# A minibinder for an Activator of Hsp90 ATPase homologue domain

The target is the Activator of Hsp90 ATPase homologue 1/2-like C-terminal domain-containing protein from the Rhizobium/Agrobacterium group.

Target sequence: MGAKGLGMAFSIRVDKLIQAPISRVYKAFLDEQAVVQWMQRKDFTCQPLHFDGREGGGYRIRFSSTTSDLSYVMIGEFDELVLNERIRYTERMDDPFWTARVETVIQLKPTARGTDLSIVQSGIPDTVSQEGVRLAWDECLRQLACLVEQLTESLHARTR

Starting binder: MSEPSYVSTVTITDPDGETHTYLYEGMPLEAFVAGGWTVTVDTFETTDPEVLARARRETRRLARLLRRVRRELRR

Modelled complex:
């Protein structure tokens, strides 16, 4: 019964400067249409089954492989939303064998060049590749940046 | 810069000590742990289309094994 509780969990941190106003970056984490776009990955489609981007709300998102018949559902809860500052949510897989609760804390800081984004994700089971998680965040955050920044290059009229 | 793809190597050891290795493109593996298997995952990057094709095939095989393990856990 019960593996020892030290099936080790790990944390990861990623940082990125996004050249967009902080309110656009903040909204992109809480808007269903935006989340669906930037969370696409090369080999998985992202299908929201439910999404309510308010504190106390949550989501159910199906991820389906484009190359196999594998799919799984992630269930999230938005635990703390501080406007234009911080988003904290926890997620688990919709699976009776999954016991981990993975916490993600997103911190936003305005800068002269846009928004400093910091993400710390914790409680990740060690059956998940640490390098794989980092690579997934890098891919998704490039897409987030493209989504919220694509007007920035067209709008060279910065107030300076 | 070319667009690298990321593939994992999964090594699972069943409760009888038999080890199996798969290339895979990511899937939740916790049912293996619940069934008493050990799981080790490493990730590497590649642009080799033959490795990517193997990974897709082996991911499907691993998914079938995972479904069998899950069914047995429900006995």

All structures and outcomes here are a structural model's predictions, plausible but never measured.

## The binder's loop and first strand

In the first trial, binder loop residue Met27, which rests on target Leu70, becomes tyrosine. Does Met27Tyr make the predicted association less stable? No, stability is about the same, so methionine stays. The ring reaches target Leu70, Ser71 and Tyr72 and hydrogen-bonds to the Ser71 backbone, yet these extra contacts bring no evident gain.

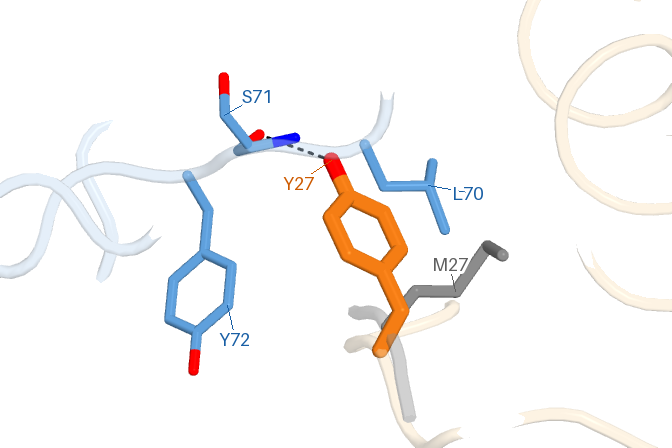
Met27Tyr beside target Leu70, Ser71 and Tyr72, with the old side chain gray, the new one orange and target residues blue. The close-ups each come from a single predicted structure, whose polar contacts are dashed; the text counts only contacts that most of the models share.

Tyr6, on the binder's first strand, lies against target Leu135. Is predicted binding better after Tyr6His? Better, yes, and this becomes the best design so far. Histidine keeps Leu135 and adds target Glu139. A smaller, more polar ring may suit this border between hydrophobic and acidic surface.

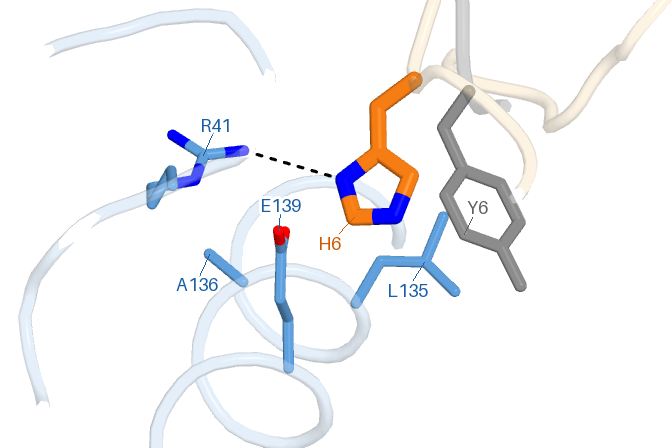
Tyr6His near target Leu135 and Glu139.

## The helices and strands

In the binder's first helix, Glu30 packs against target Phe97 and Trp98 and hydrogen-bonds to Thr127, while Ala31 touches Phe97. Binder Val41, on the third strand, meets target Ser129. With Glu30Leu, Ala31Leu and Val41Ala, would you expect a stronger or weaker binder? Weaker, the model says, and all three are dropped. The binder shifts: Leu30 moves onto target Tyr72, Met74, Met93 and Trp98, and the other two only graze the target. Losing the Thr127 bond and both Phe97 contacts may outweigh the new packing.

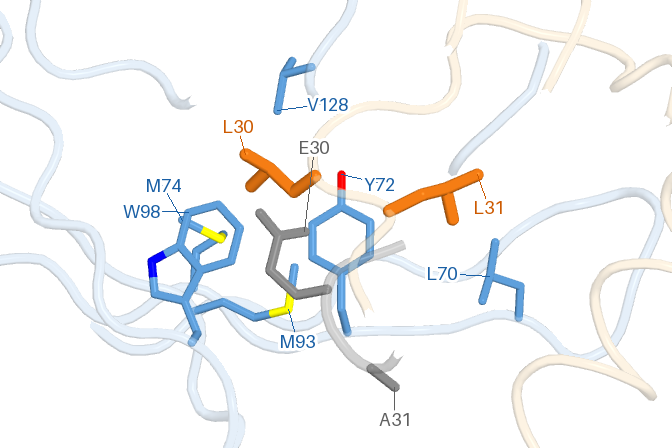
Glu30Leu and Ala31Leu near target Tyr72, Met93 and Trp98, with the old binder laid onto the new pose.

Binder Glu3, in a loop, brushes target Lys42, and binder Ala34, in the first helix, brushes target Phe97. Arg70, in the binder's second helix, rests on Phe97 and forms a salt bridge with target Asp95. Which word fits predicted binding after Glu3Thr, Ala34Leu and Arg70Lys: stronger or weaker? Weaker, so none is kept. The binder shifts, Thr3 still only brushes Lys42, and neither Leu34 nor Lys70 holds the target steadily. No single replacement can be blamed.

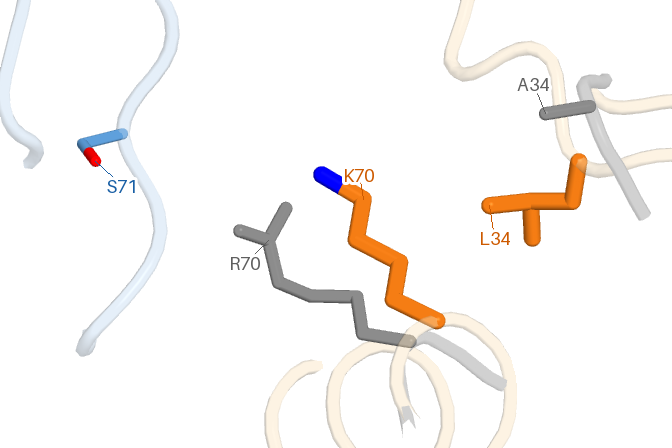
Arg70Lys and Ala34Leu with target Ser71, the old binder laid onto the new pose.

On the binder's strands, His6 touches target Leu135 and Glu139, Val41 touches target Ser129, and Thr43 hydrogen-bonds to Ser129 beside target Gly132. Do His6Ser, Val41Glu and Thr43His destabilize the modelled association? Yes, greatly, and they are discarded. The model cannot place the binder reliably, perhaps because all three strand contacts are disturbed at once.

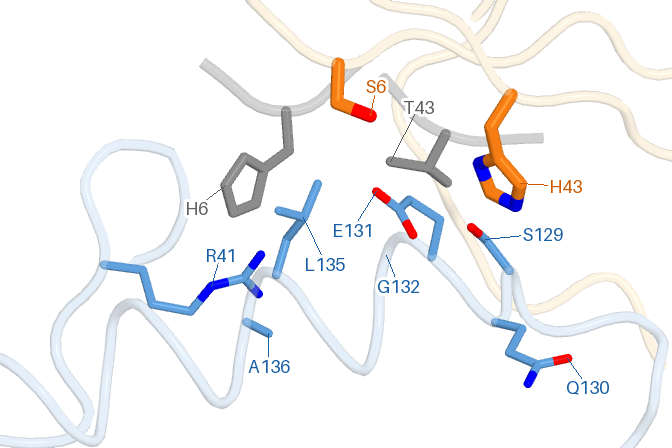
Thr43His and His6Ser near target Ser129, Gly132 and Leu135.

## The central loop and first helix

Binder Glu30 spans target Phe97, Trp98 and Thr127. Is binding predicted to improve with Glu30Asp alone? No, it is worse, and glutamate stays. Aspartate keeps Trp98 and the Thr127 hydrogen bond but loses Phe97, probably because it is one carbon shorter and falls short in this arrangement.

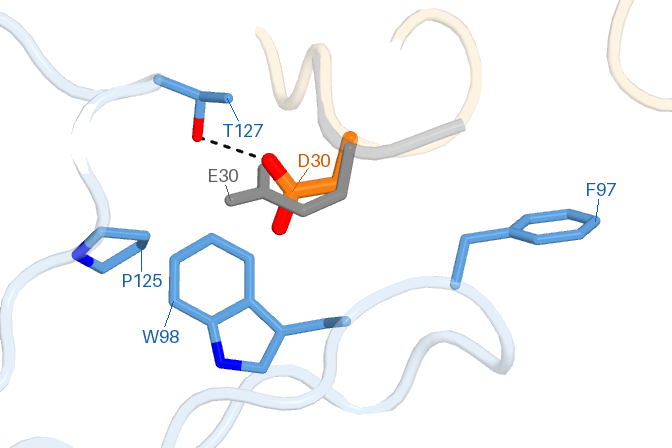
Glu30Asp near target Phe97, Trp98 and Thr127.

Binder Met27 still leans on target Leu70. If Met27Tyr is made now, with His6 present, is the predicted binder stronger or weaker? Much weaker, and it is set aside. No dependable pose emerges, so contacts cannot explain the difference from the first trial.

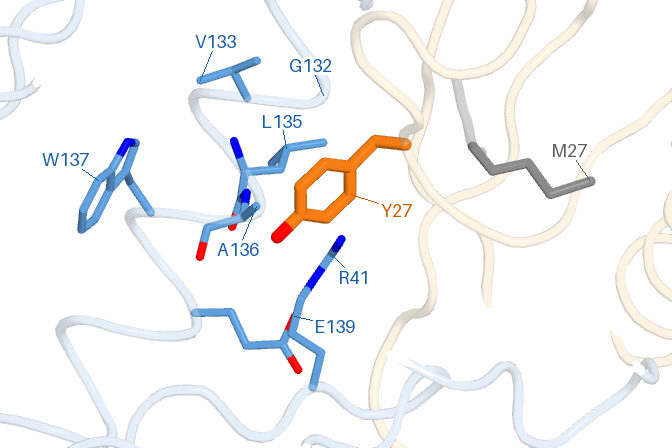
Met27Tyr near target Leu135, Ala136 and Glu139, with the variant laid onto the earlier design's pose.

The next trial combines Met27Tyr and Glu30Asp with Ala63Gln, in the binder's second helix. Met27 and Ala63 both touch target Leu70, and Glu30 holds target Phe97, Trp98 and Thr127. Stronger or weaker in the prediction? Stronger, and all three enter the best design so far. Tyr27 now lies against target Tyr72, Met93 and Val128, Asp30 retains all of glutamate's partners, and Gln63 only skims the target around Leu70. Binder Ser5 also gains a hydrogen bond to target Asp43. Two of these replacements hurt separately, so the benefit seems to depend on the combination.

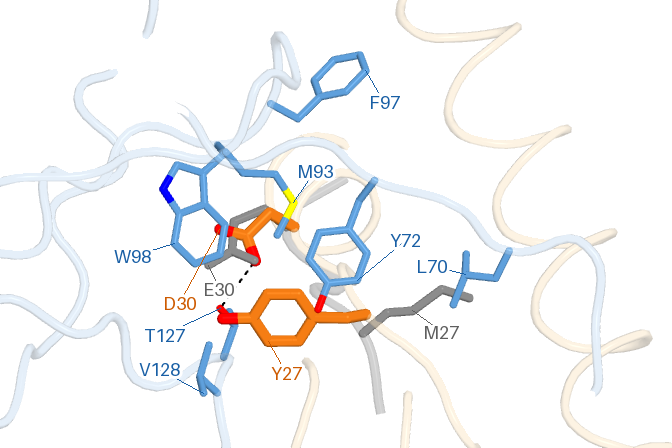
Glu30Asp and Met27Tyr near target Tyr72, Met93, Phe97 and Thr127.

Binder Pro28, in the loop before the first helix, sits on target Met93. Does Pro28Leu make the computed association less stable? Yes, and proline remains. Leucine adds target Tyr72 and Asp95, but binder Tyr27 leaves Met93 and binder Ser5 loses its bond to target Asp43. Gains at one spot may be paid for elsewhere.

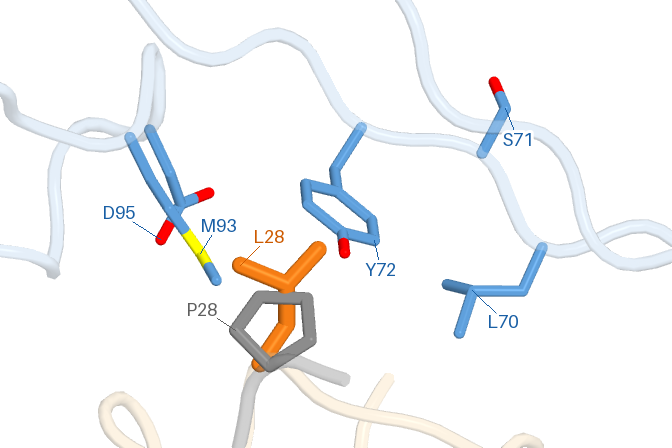
Pro28Leu near target Tyr72, Met93 and Asp95.

Binder Glu25, in the same loop, now lies close to target Asp43. Is predicted binding better after Glu25Ile? Far better, and isoleucine joins the best design so far. It packs against Asp43, and the backbone of binder His6 gains a hydrogen bond to that residue. Removing one of two neighboring negative charges probably relieves repulsion and lets the surfaces close.

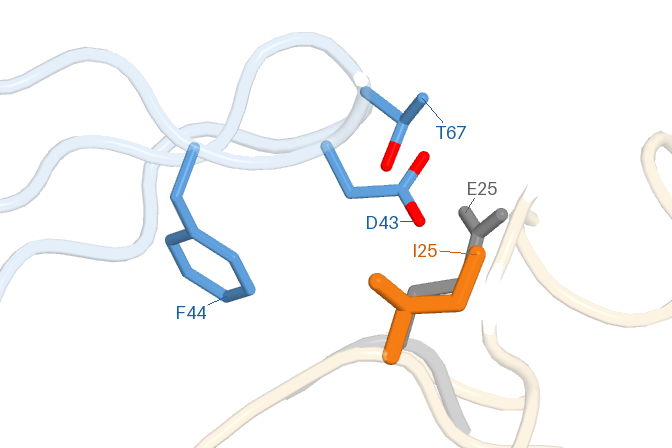
Glu25Ile near target Asp43, Phe44 and Thr67.

## The charged contacts and their neighbors

Binder Glu3 now touches target Lys42 and forms a salt bridge with target Arg142, though near the like-charged Glu139. Binder Asp30 holds target Phe97, Trp98 and Thr127, and binder Arg70 holds target Asp95 and Phe97. Would Glu3Ala, Asp30Lys and Arg70Tyr give a stronger or weaker predicted binder? Much weaker, and none is retained. The pose becomes uncertain, plausibly because two salt bridges are removed while the charge at position 30 is reversed.

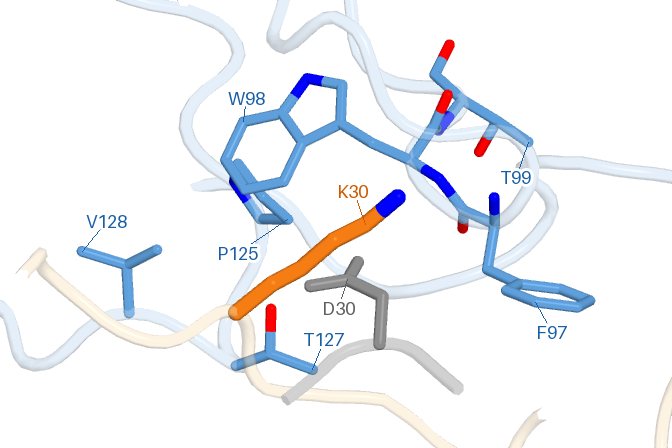
Asp30Lys near target Phe97, Trp98 and Thr127, with the variant laid onto the earlier design's pose.

Binder Pro28 still rests on target Met93. With Ile25 in place, is the Pro28Leu variant's modelled binding stronger or weaker? Neither, it is about equal, and proline stays. Leucine again adds target Tyr72 and Asp95, but this time the earlier losses do not recur, and binder Tyr27 gains a hydrogen bond to target Arg41. The bulkier residue seems tolerated here without being useful.

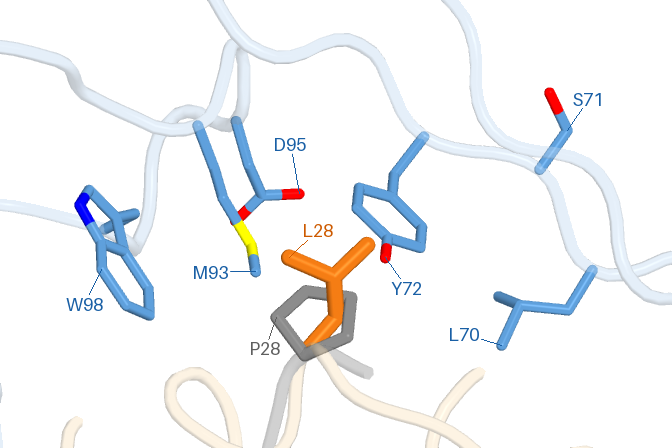
Pro28Leu near target Tyr72, Met93, Asp95 and Trp98.

Binder Glu3 pairs with target Arg142, binder Asp30 bonds to target Thr127, and binder Val33, in the first helix, grazes Thr127. Do Glu3Gln, Asp30Glu and Val33Leu lower the predicted stability of the complex? Yes, sharply, and all are rejected. The model settles on no trustworthy pose. Lost charge at position 3 or crowding near Thr127 could contribute, though glutamate fitted position 30 in earlier designs.

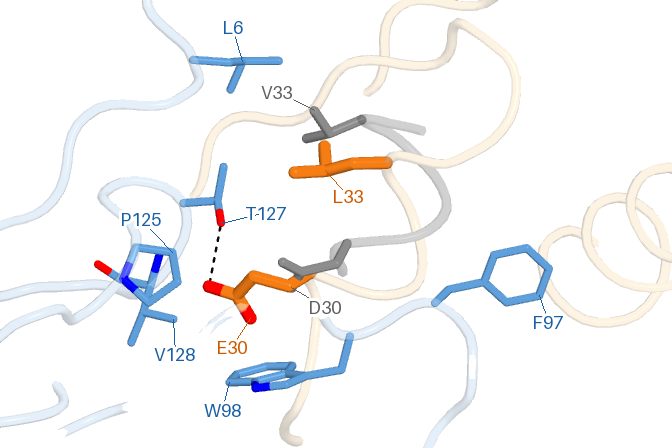
Asp30Glu and Val33Leu near target Phe97, Trp98 and Thr127.

Binder Arg70 pairs with target Asp95 and lies against target Phe97. Is predicted binding better after Arg70Lys alone? Not better, essentially unchanged, so arginine stays. Lysine keeps both contacts, suggesting that either long, positive side chain serves in this pose.

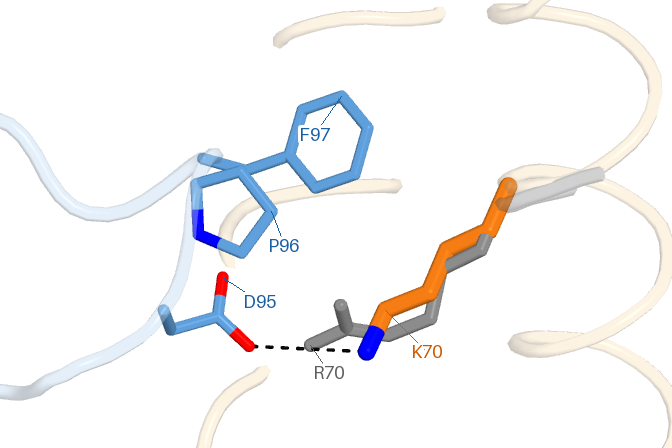
Arg70Lys near target Asp95, Pro96 and Phe97.

Binder Ala31 presses its methyl group against target Phe97. Would you expect Ala31Gly to make a stronger or weaker binder? Much weaker, by prediction, and alanine is kept. No reliable placement is found. Glycine removes the methyl and tends to loosen helices, and either effect could unsettle this patch.

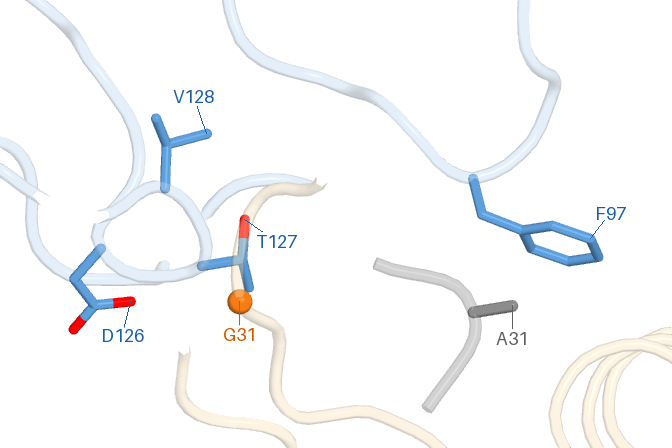
Ala31Gly near target Phe97 and Thr127, with the variant laid onto the earlier design's pose.

Binder His6 touches target Leu135 and Glu139 and bonds through its backbone to target Asp43, which binder Ile25 also touches. Binder Thr59, in the second helix, has no consistent partner. Stronger or weaker predicted binding after His6Tyr, Ile25Leu and Thr59Ser? Much weaker, so these are dropped. Tyr6 hydrogen-bonds to Glu139 and the Leu135 backbone but loses the backbone bond to Asp43. Leu25 moves to target Ser68, and Ser59 brushes target Leu70. A poorer fit around Asp43 may be responsible, but the three effects cannot be separated.

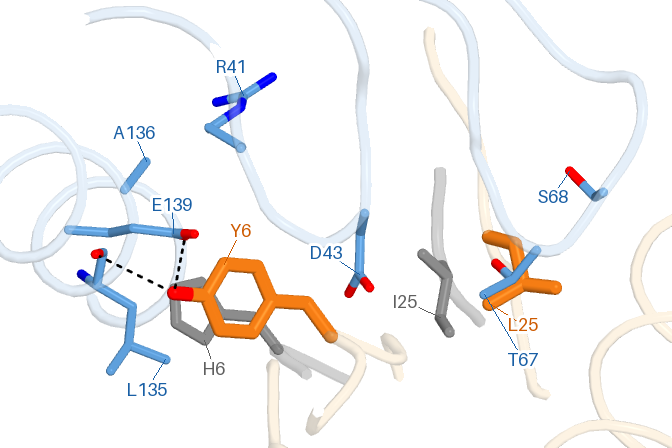
His6Tyr and Ile25Leu near target Asp43, Ser68, Leu135 and Glu139.

## The whole interface

The best design overall carries Tyr6His, Glu25Ile, Met27Tyr, Glu30Asp and Ala63Gln. It is predicted to bind far better than the start, with a confidently modelled interface.

Final binder: MSEPSHVSTVTITDPDGETHTYLYIGYPLDAFVAGGWTVTVDTFETTDPEVLARARRETRRLQRLLRRVRRELRR

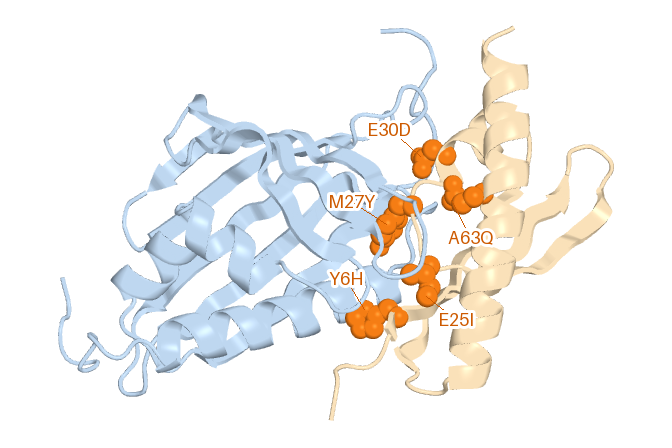
The final complex, with the target pale blue, the binder pale orange and side chains that differ from the start as orange spheres.

The predictions favor surrounding target Phe97 with binder Asp30, Ala31, Arg70 and Leu73. Position 30 suits an acid that bonds to target Thr127, position 31 a small alanine, and position 70 arginine or lysine facing target Asp95. Binder Tyr27 and Pro28 cover target Tyr72, Val128 and Met93, although Tyr27 and Asp30 help only as part of a combination.

Near target Asp43, the model prefers uncharged isoleucine at binder position 25, with hydrogen bonds from binder Ser5 and the His6 backbone. Histidine also suits target Leu135 and Glu139. Binder Glu3 pairs with target Arg142, and binder Val41 and Thr43 hold target Ser129, though none of these three is tested alone.

The predictions argue against an acid beside target Asp43, glycine at binder position 31, and stripping several polar contacts at once. They also give no reason to add bulk merely to touch more of the target.